Interviewer: The target is a KaiB family circadian clock protein from Nocardioides sp.: MNHDCAIEPGDQAEVSHQFRLFIAGASPRSARARNNLVRVCDDTVPGDYAIEVVDVLDQPDLAEDFSVLATPLVVRVTPLPPRRAVGDFTDLQRLAAAMDLYRLPQEESTT

The starting binder is a nanobody: QVKLQQSGGGLVQPGGSLRLSCAASESISGVNLSGWYRQAPGNQRELVATITSSGRTNYADSVKGRFTISRDNAKNTVYLQMNNLEPGDTAVYYCNLFIREDIGHFKSYWGQGTQVTVSS

Backbone model:
């Protein structure tokens, strides 16, 4: 019995990558940005990320504190140093590069 | 709803030390990442240090070797030990807990902030 993995992912799982996605309301642009970020994270750091979505309409003071000048805005909070990108992230390879993520070789998709 | 009570802070001379505490009202065993941020007047809020549930730490370059983040799960508390303080460390410090609320949902909880002033 070699390399038996008995640890289930999800419970008590530690993640190395934390992202904060700032959006403005429930718009198609906000939805695309969220979905594309999830896709990039699933492709590059599966099971090792967490995303917080912050709607600046609900939390304008927090947006000001983080100097959110445009939405959607993603911030890779960890690992340090932080990385930022603005847009709806339709170019997944560009998003992965901006977030300093290594994308596994696979076919591109549009979403 | 998690509530955070910050303590510590105050006025200190350059070279001095302070210890900040952030006590959570509920268990932090589900906390994905604990951290300290700071915000000086006119600047954006910036990450200073993080600690994971397993105790792995990360620090901003400006505080490495001087600051130490730690957590005590039994006391539901996160600490920031700040040594060899410099005037550039003057800021309001905020604790942040990044907590799993439901399957697939994560939320930040923020402390109200504590002032640290390093007089020159």
């Amino acid at each position: 019995m070699n390399h038996d993995c008995a640890i289930e992912p999800g419970d008590q799982a530690e993640v190395s990558h934390q992202f904060r996605l700032f959006i403005a309301g429930a718009s198609p642009r906000s939805a695309r940005a969220r979905n594309n970020l999830v896709r990039v994270c699933d492709d590059t750091v599966p099971g090792d990320y967490a995303i917080e979505v912050v709607d600046v309409l609900d939390q304008p003071d927090l947006a000001e504190d983080f100097s959110v000048l445009a939405t959607p805005l993603v911030v890779r909070v960890t690992p340090l140093p932080p990385r930022r990108a603005v847009g709806d992230f339709t170019d997944l390879q560009r998003l992965a590069a901006a977030m300093d993520l290594y994308r596994l070789p696979q076919e591109e998709s549009t979403t | 709803q998690v509530k955070l009570q910050q303590s510590g802070g105050g006025l200190v001379q350059p070279g001095g030390s302070l210890r900040l505490s952030c006590a959570a009202s509920e268990s932090i065993s589900g906390v994905n990442l604990s951290g300290w941020y700071r915000q000086a007047p006119g600047n954006q809020r910036e990450l200073v240090a993080t600690i994971t549930s397993s105790g792995r730490t990360n620090y901003a370059d400006s505080v490495k070797g001087r600051f130490t983040i730690s957590r005590d799960n039994a006391k539901n508390t996160v600490y920031l030990q700040m040594n060899n303080l410099e005037p550039g460390d003057t800021a309001v410090y905020y604790c942040n807990l990044f907590i799993r609320e439901d399957i697939g949902h994560f939320k930040s909880y923020w402390g109200q902030g504590t002032q640290v002033t390093v007089s020159s």

How does it sit?

Designer: Every structure and binding effect here is computed, not measured. Numbering runs sequentially along each chain. The binder's framework residues Y37, Q44, R45 and W110 gather around target F66, with R45 also forming a salt bridge to target D65. In CDR2, T52, S54 and R56 hold target loop residue E14. In CDR3, F98, F106 and S108 meet the target strand carrying A50 and E52.

Interviewer: Take S to R at position 29, R to K at 56, F to V at 98 and S to F at 108. Is that bad news for binding?

Designer: Yes, the prediction is worse. K56 loses the salt bridge to target E14, V98 only grazes target Q18 and A50, and F108 trades hydrogen bonding to target E52 for packing. R29 adds little contact. Any of these losses could matter.

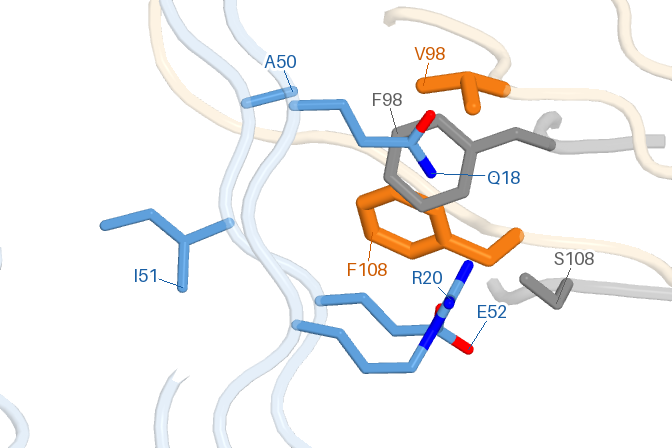
The edits at 98 and 108 appear near target Q18, A50 and E52, with old side chains gray, new ones orange and target residues blue. Dashes in these pictures mark polar contacts in a single prediction; the text goes by what most predictions agree on, which may be fewer bonds.

Interviewer: Is complex formation favored by F to D at position 98 with S to A at 108?

Designer: Strongly disfavored, with no reliable pose predicted. Aspartate would put negative charge near target E52, and alanine removes the hydroxyl that bonds to it. Either could be responsible.

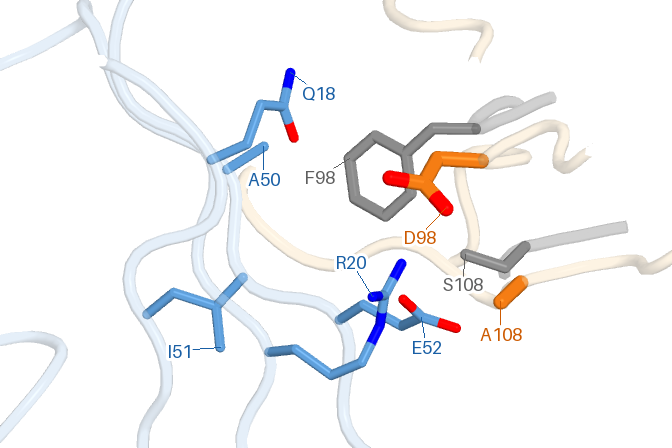
The edits at 98 and 108 are shown with target Q18, R20 and E52.

Interviewer: G to I at position 104: keep or toss?

Designer: Either; predicted binding is about the same, so the starting design remains the incumbent. Glycine has no steady contact, while isoleucine rests against target V38 and Y49, and binder 104 and 106 gain backbone hydrogen bonds to target I51. Binder F98 loses target A50, perhaps offsetting that.

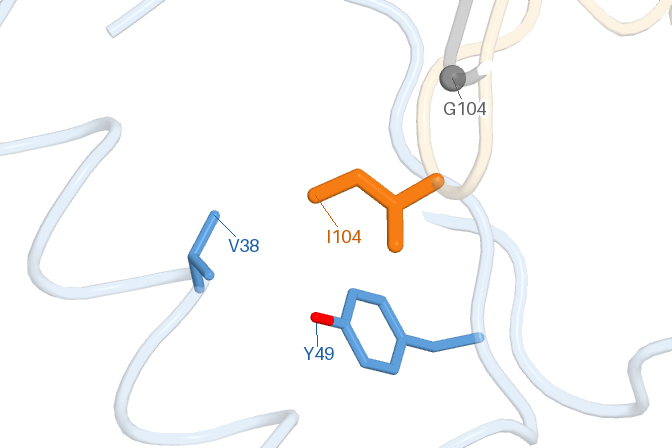
G to I at position 104 is shown with target V38 and Y49, the old binder overlaid on the new pose.

Interviewer: What's the binding outcome of N to E at position 58?

Designer: A predicted improvement, and this becomes the incumbent. In CDR2, asparagine merely brushes target L80. Glutamate lies against target P79 and hydrogen-bonds to the L80 backbone, so its extra reach may help.

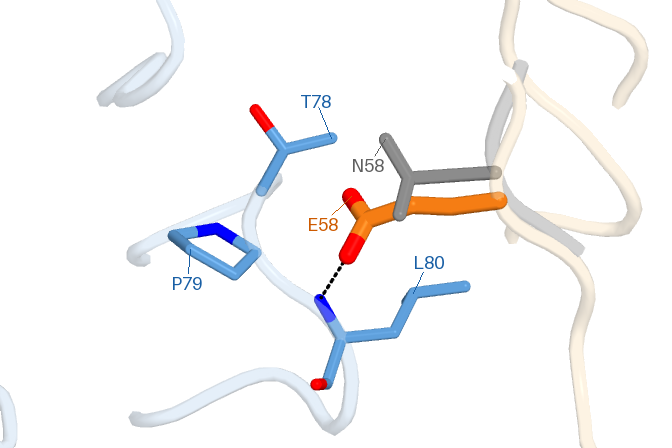
N to E at position 58 is shown with target T78, P79 and L80.

Interviewer: Is N to E at position 32 with S to V at 108 bad news?

Designer: Yes, predicted binding is far worse, with no dependable pose. Binder N32 only skims target A13 and V15, while S108 bonds to target E52 through a hydroxyl that valine lacks. That loss is a plausible cause, as is the added charge.

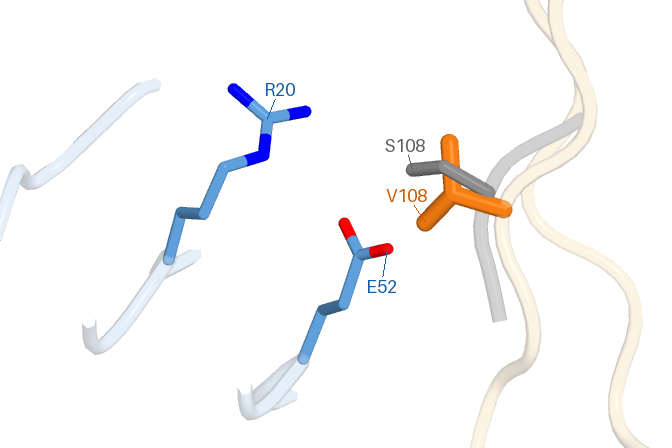
S to V at position 108 is overlaid on the earlier pose, with target R20 and E52.

Interviewer: Is the complex favored by L to I at position 33, R to Q at 100, F to I at 106 and S to L at 108?

Designer: Heavily disfavored in the prediction, which cannot place the binder confidently. The original residues touch target Q18, Q12, A50 and E52 respectively, so no single edit can take the blame.

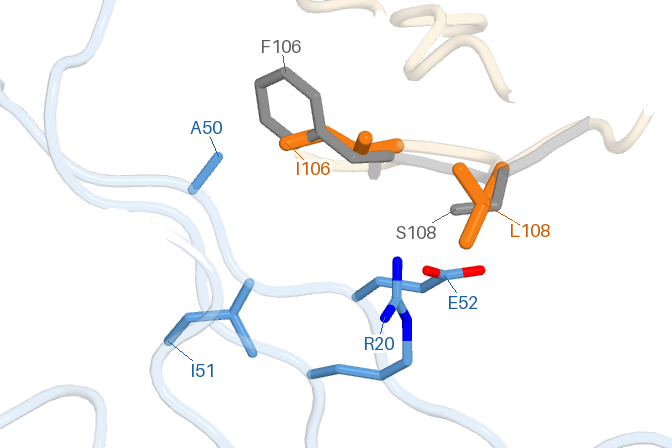
The edits at 106 and 108 are overlaid on the earlier pose, with target A50, I51 and E52.

Interviewer: S to G at position 54: keep or toss?

Designer: Either; modelled binding hardly moves, and the incumbent stays. The side-chain hydrogen bond to target E14 goes but the backbone one survives, suggesting that the hydroxyl is dispensable.

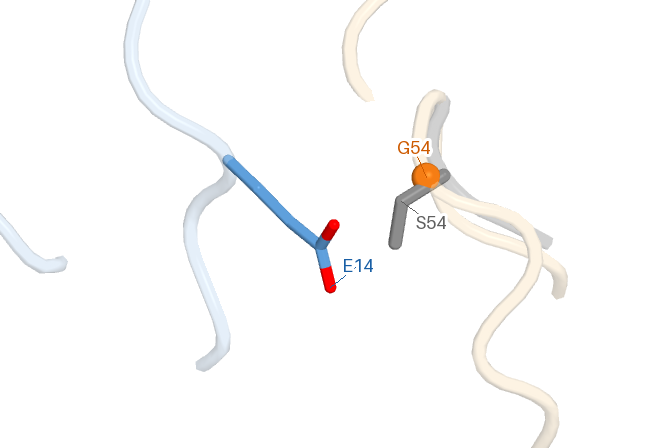
S to G at position 54 is shown with target E14.

Interviewer: What's the outcome of S to D at position 54?

Designer: A predicted reduction. Aspartate sets a negative charge beside target E14 in place of hydrogen bonds, and probably repels it. Binder S53 gains a backbone bond to E14, but binder T52 loses its own bond there, and binder R100 stops packing against target Q12.

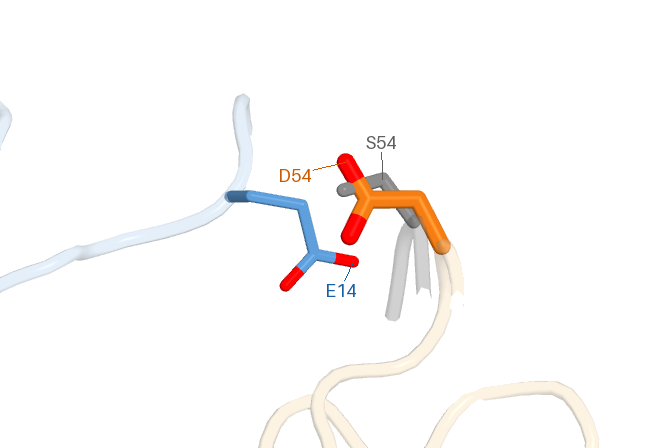
S to D at position 54 is shown with target E14.

Interviewer: Is it bad news to combine R to L at position 56, E to K at 58, F to L at 98 and F to Y at 106?

Designer: Yes, computed binding is much worse, and the pose is uncertain. The edits remove the charge paired with target E14, reverse the charge beside target P79 and alter the rings against target A50. Their effects cannot be separated.

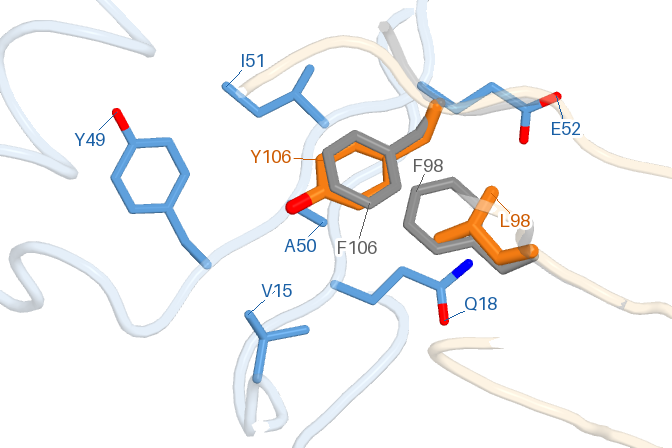
The edits at 98 and 106 are overlaid on the earlier pose, with target Q18, A50 and E52.

Interviewer: Is the complex favored by S to Y at position 54 with S to N at 108?

Designer: Strongly disfavored, with no convincing pose predicted. These serines hydrogen-bond to target E14 and E52 respectively, and larger replacements may disturb that geometry at either site.

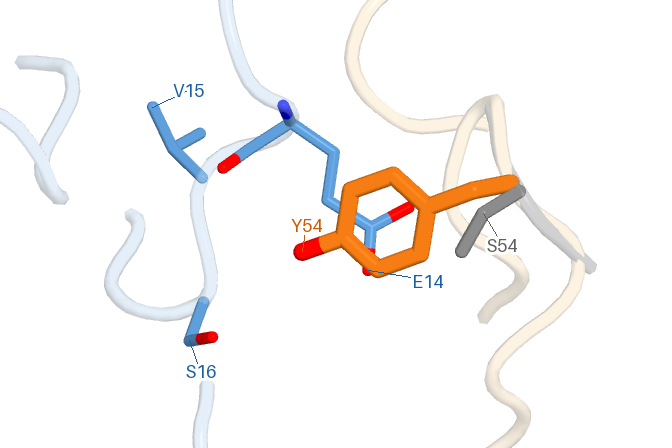
S to Y at position 54 is overlaid on the earlier pose, with target E14, V15 and S16.

Interviewer: T to A at position 52, S to Y at 53, N to R at 96 and F to Y at 98: keep or toss?

Designer: Toss; predicted binding falls sharply, leaving no trustworthy pose. Alanine cannot keep threonine's hydrogen bond to target E14, and arginine would bring positive charge near target R20. The tyrosines might also crowd the interface.

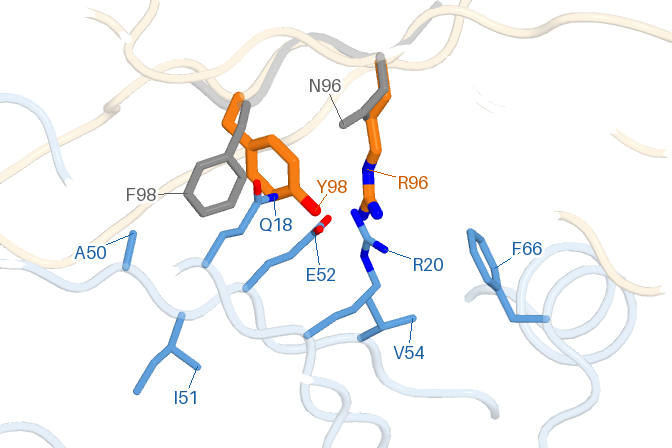
The edits at 96 and 98 are overlaid on the earlier pose, with target Q18, R20 and E52.

Interviewer: What's the outcome of L to E at position 33 with S to Q at 108?

Designer: A large predicted reduction, without a settled pose. A charge replaces the leucine lying against target Q18, and glutamine, though polar, may be too long to reproduce serine's bond to target E52.

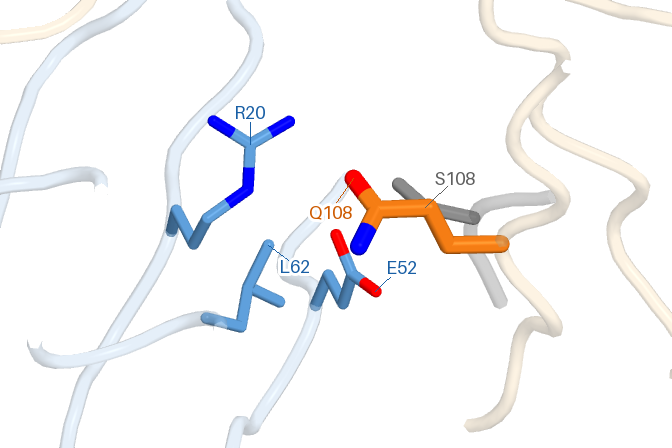
S to Q at position 108 is overlaid on the earlier pose, with target R20, E52 and L62.

Interviewer: Is T to D at position 52 with E to Q at 58 bad news?

Designer: Yes, it is predicted to bind worse. Binder D52 loses touch with target E14, plausibly through repulsion, and binder S54 loses its backbone bond there. Q58 still bonds to target L80 but gives up packing against P79, which may also contribute.

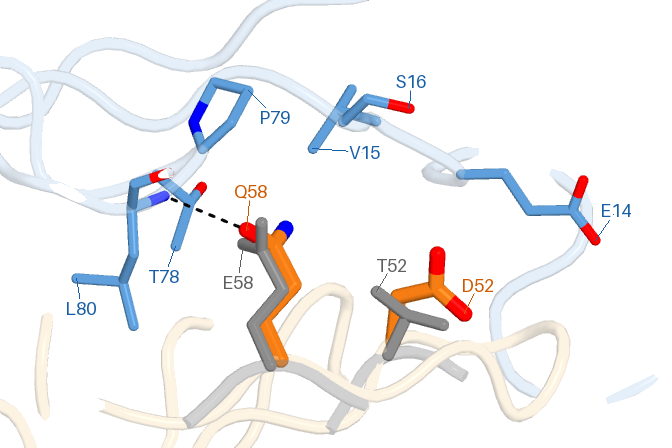
The edits at 52 and 58 are shown with target E14, P79 and L80.

Interviewer: Is the complex favored by V to I at position 31 with I to G at 103?

Designer: Favored in the prediction, and both edits join the incumbent. Neither position, in CDR1 and CDR3 respectively, touches the target steadily before or after, so the contacts don't explain the gain.

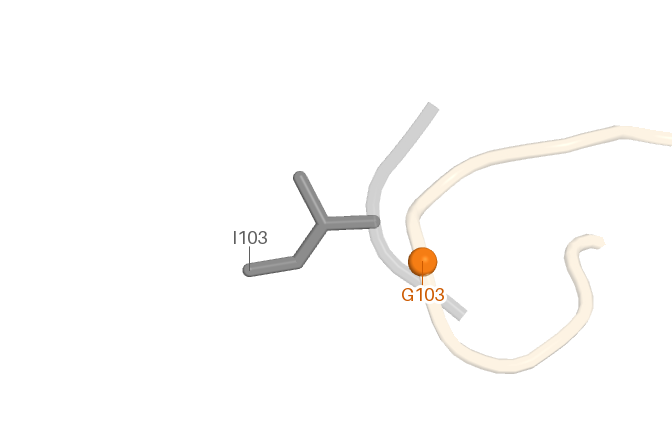
I to G at position 103 is shown with no target residue near enough to draw.

Interviewer: I to L at position 99: keep or toss?

Designer: Either; expected binding is essentially unchanged, and the incumbent keeps isoleucine. Neither side chain makes lasting contact with the target from this CDR3 position.

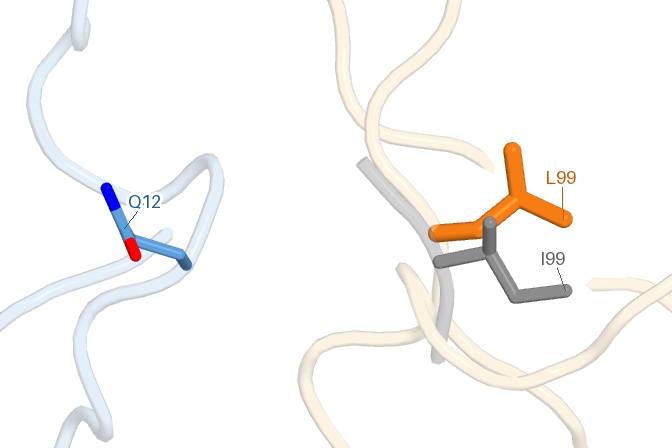
I to L at position 99 is shown with target Q12.

Interviewer: What's the outcome of E to D at position 58?

Designer: No meaningful predicted shift, so glutamate stays. The shorter aspartate keeps the hydrogen bond to the target L80 backbone and packs against L80 instead of P79, apparently an even trade.

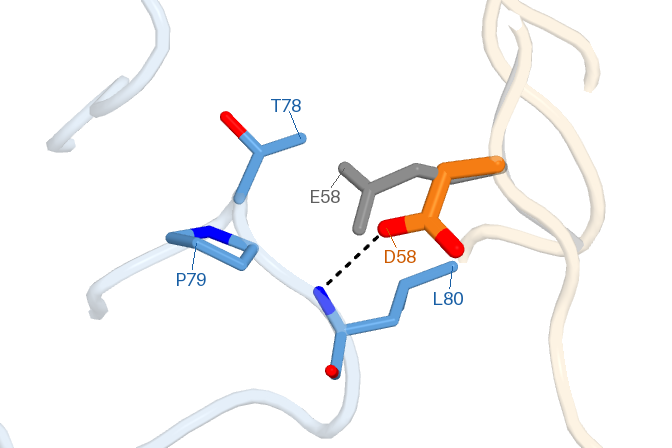
E to D at position 58 is shown with target T78, P79 and L80.

Interviewer: Take G to H at position 30, N to E at 96, F to H at 98 and R to S at 100. Bad news?

Designer: Yes, modelled binding is worse. Binder E96 gains a salt bridge to target R20 but sits near the like charge of target E52. H98 hydrogen-bonds to target Q18 while losing the packing against A50 and E52. H30 and S100 only graze target Q12, where R100 packs. The costs seem to outweigh the gains, which include a backbone bond from binder G104 to target I51.

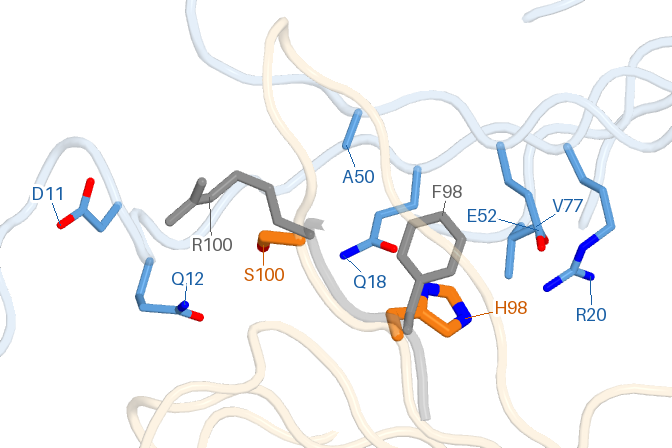
The edits at 98 and 100 are shown with target Q12, Q18, A50 and E52.

Interviewer: Is the complex favored by S to R at position 108?

Designer: Strongly disfavored; this edit alone leaves no reliable predicted pose. In the incumbent, serine hydrogen-bonds to target R20 and E52. Arginine probably cannot reproduce that close polar fit, and would bring its charge near R20.

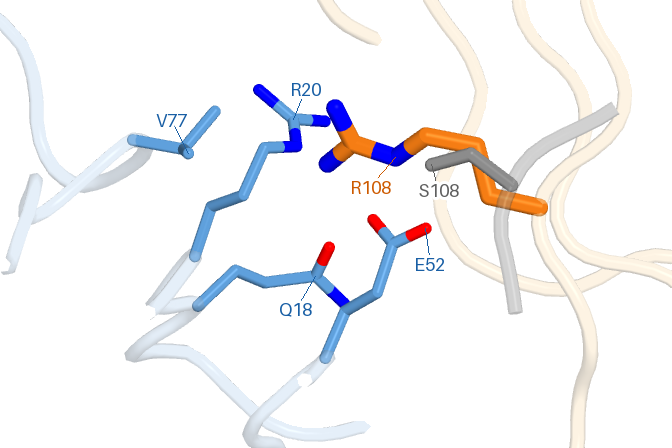
S to R at position 108 is overlaid on the earlier pose, with target R20 and E52.

Interviewer: L to I at position 33, S to G at 54, G to I at 104 and H to D at 105: keep or toss?

Designer: Keep; predicted binding improves, and all four enter the incumbent. Binder D105 forms a salt bridge with target helix residue R34, where histidine has no steady contact. I104 nestles against target V38 and Y49, binder 104 and 106 pair backbones with target I51, and binder R100 bonds to the target A13 backbone. G54 retains its backbone bond to target E14, while I33 only brushes target V15 and Q18. The edits at 54 and 104 are each neutral alone in earlier designs, which makes the salt bridge a tempting explanation, but no design isolates it.

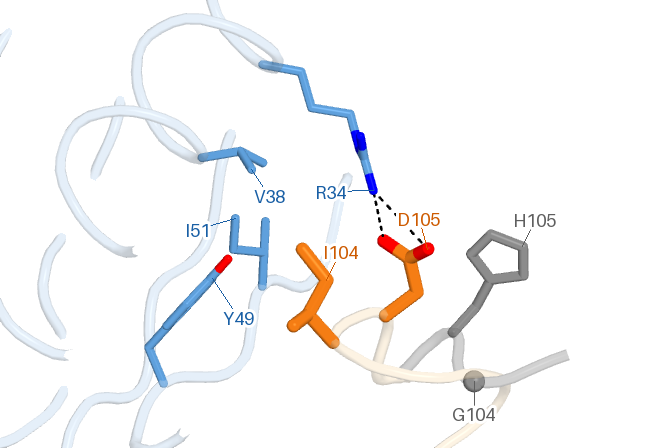
The edits at 104 and 105 are shown with target R34, V38, Y49 and I51, the old binder overlaid on the new pose.

Interviewer: Which design is best overall?

Designer: That one, predicted to bind far better than the start. It carries I31, I33, G54, E58, G103, I104 and D105: QVKLQQSGGGLVQPGGSLRLSCAASESISGINISGWYRQAPGNQRELVATITSGGRTEYADSVKGRFTISRDNAKNTVYLQMNNLEPGDTAVYYCNLFIREDGIDFKSYWGQGTQVTVSS

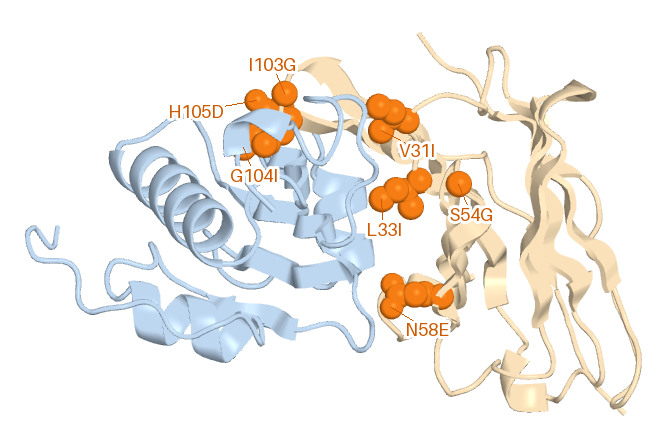
The whole final complex shows the target in pale blue, the binder in pale orange and the changed side chains as orange spheres.

Interviewer: What does this target want from a binder?

Designer: The predictions favor a small hydrogen-bonding serine at binder 108, facing target E52, and phenylalanine at 98, across target Q18, A50 and E52. Every design replacing either fares worse, though 98 never changes alone. Around target E14, they favor threonine at binder 52, serine or glycine at 54, and positively charged arginine at 56. At binder 58, glutamate or aspartate suits the target's P79 and L80 loop.

The best design also pairs its CDR3 backbone with target I51, with a hydrophobic side chain at 104 and an acid at 105 facing target R34, though these are favored only within a combined edit. The framework contacts around target D65 and F66 persist, untested by edits.

The predictions argue against acids beside target E14, and against giving up established packing or hydrogen bonds at target E52 for new contacts nearby.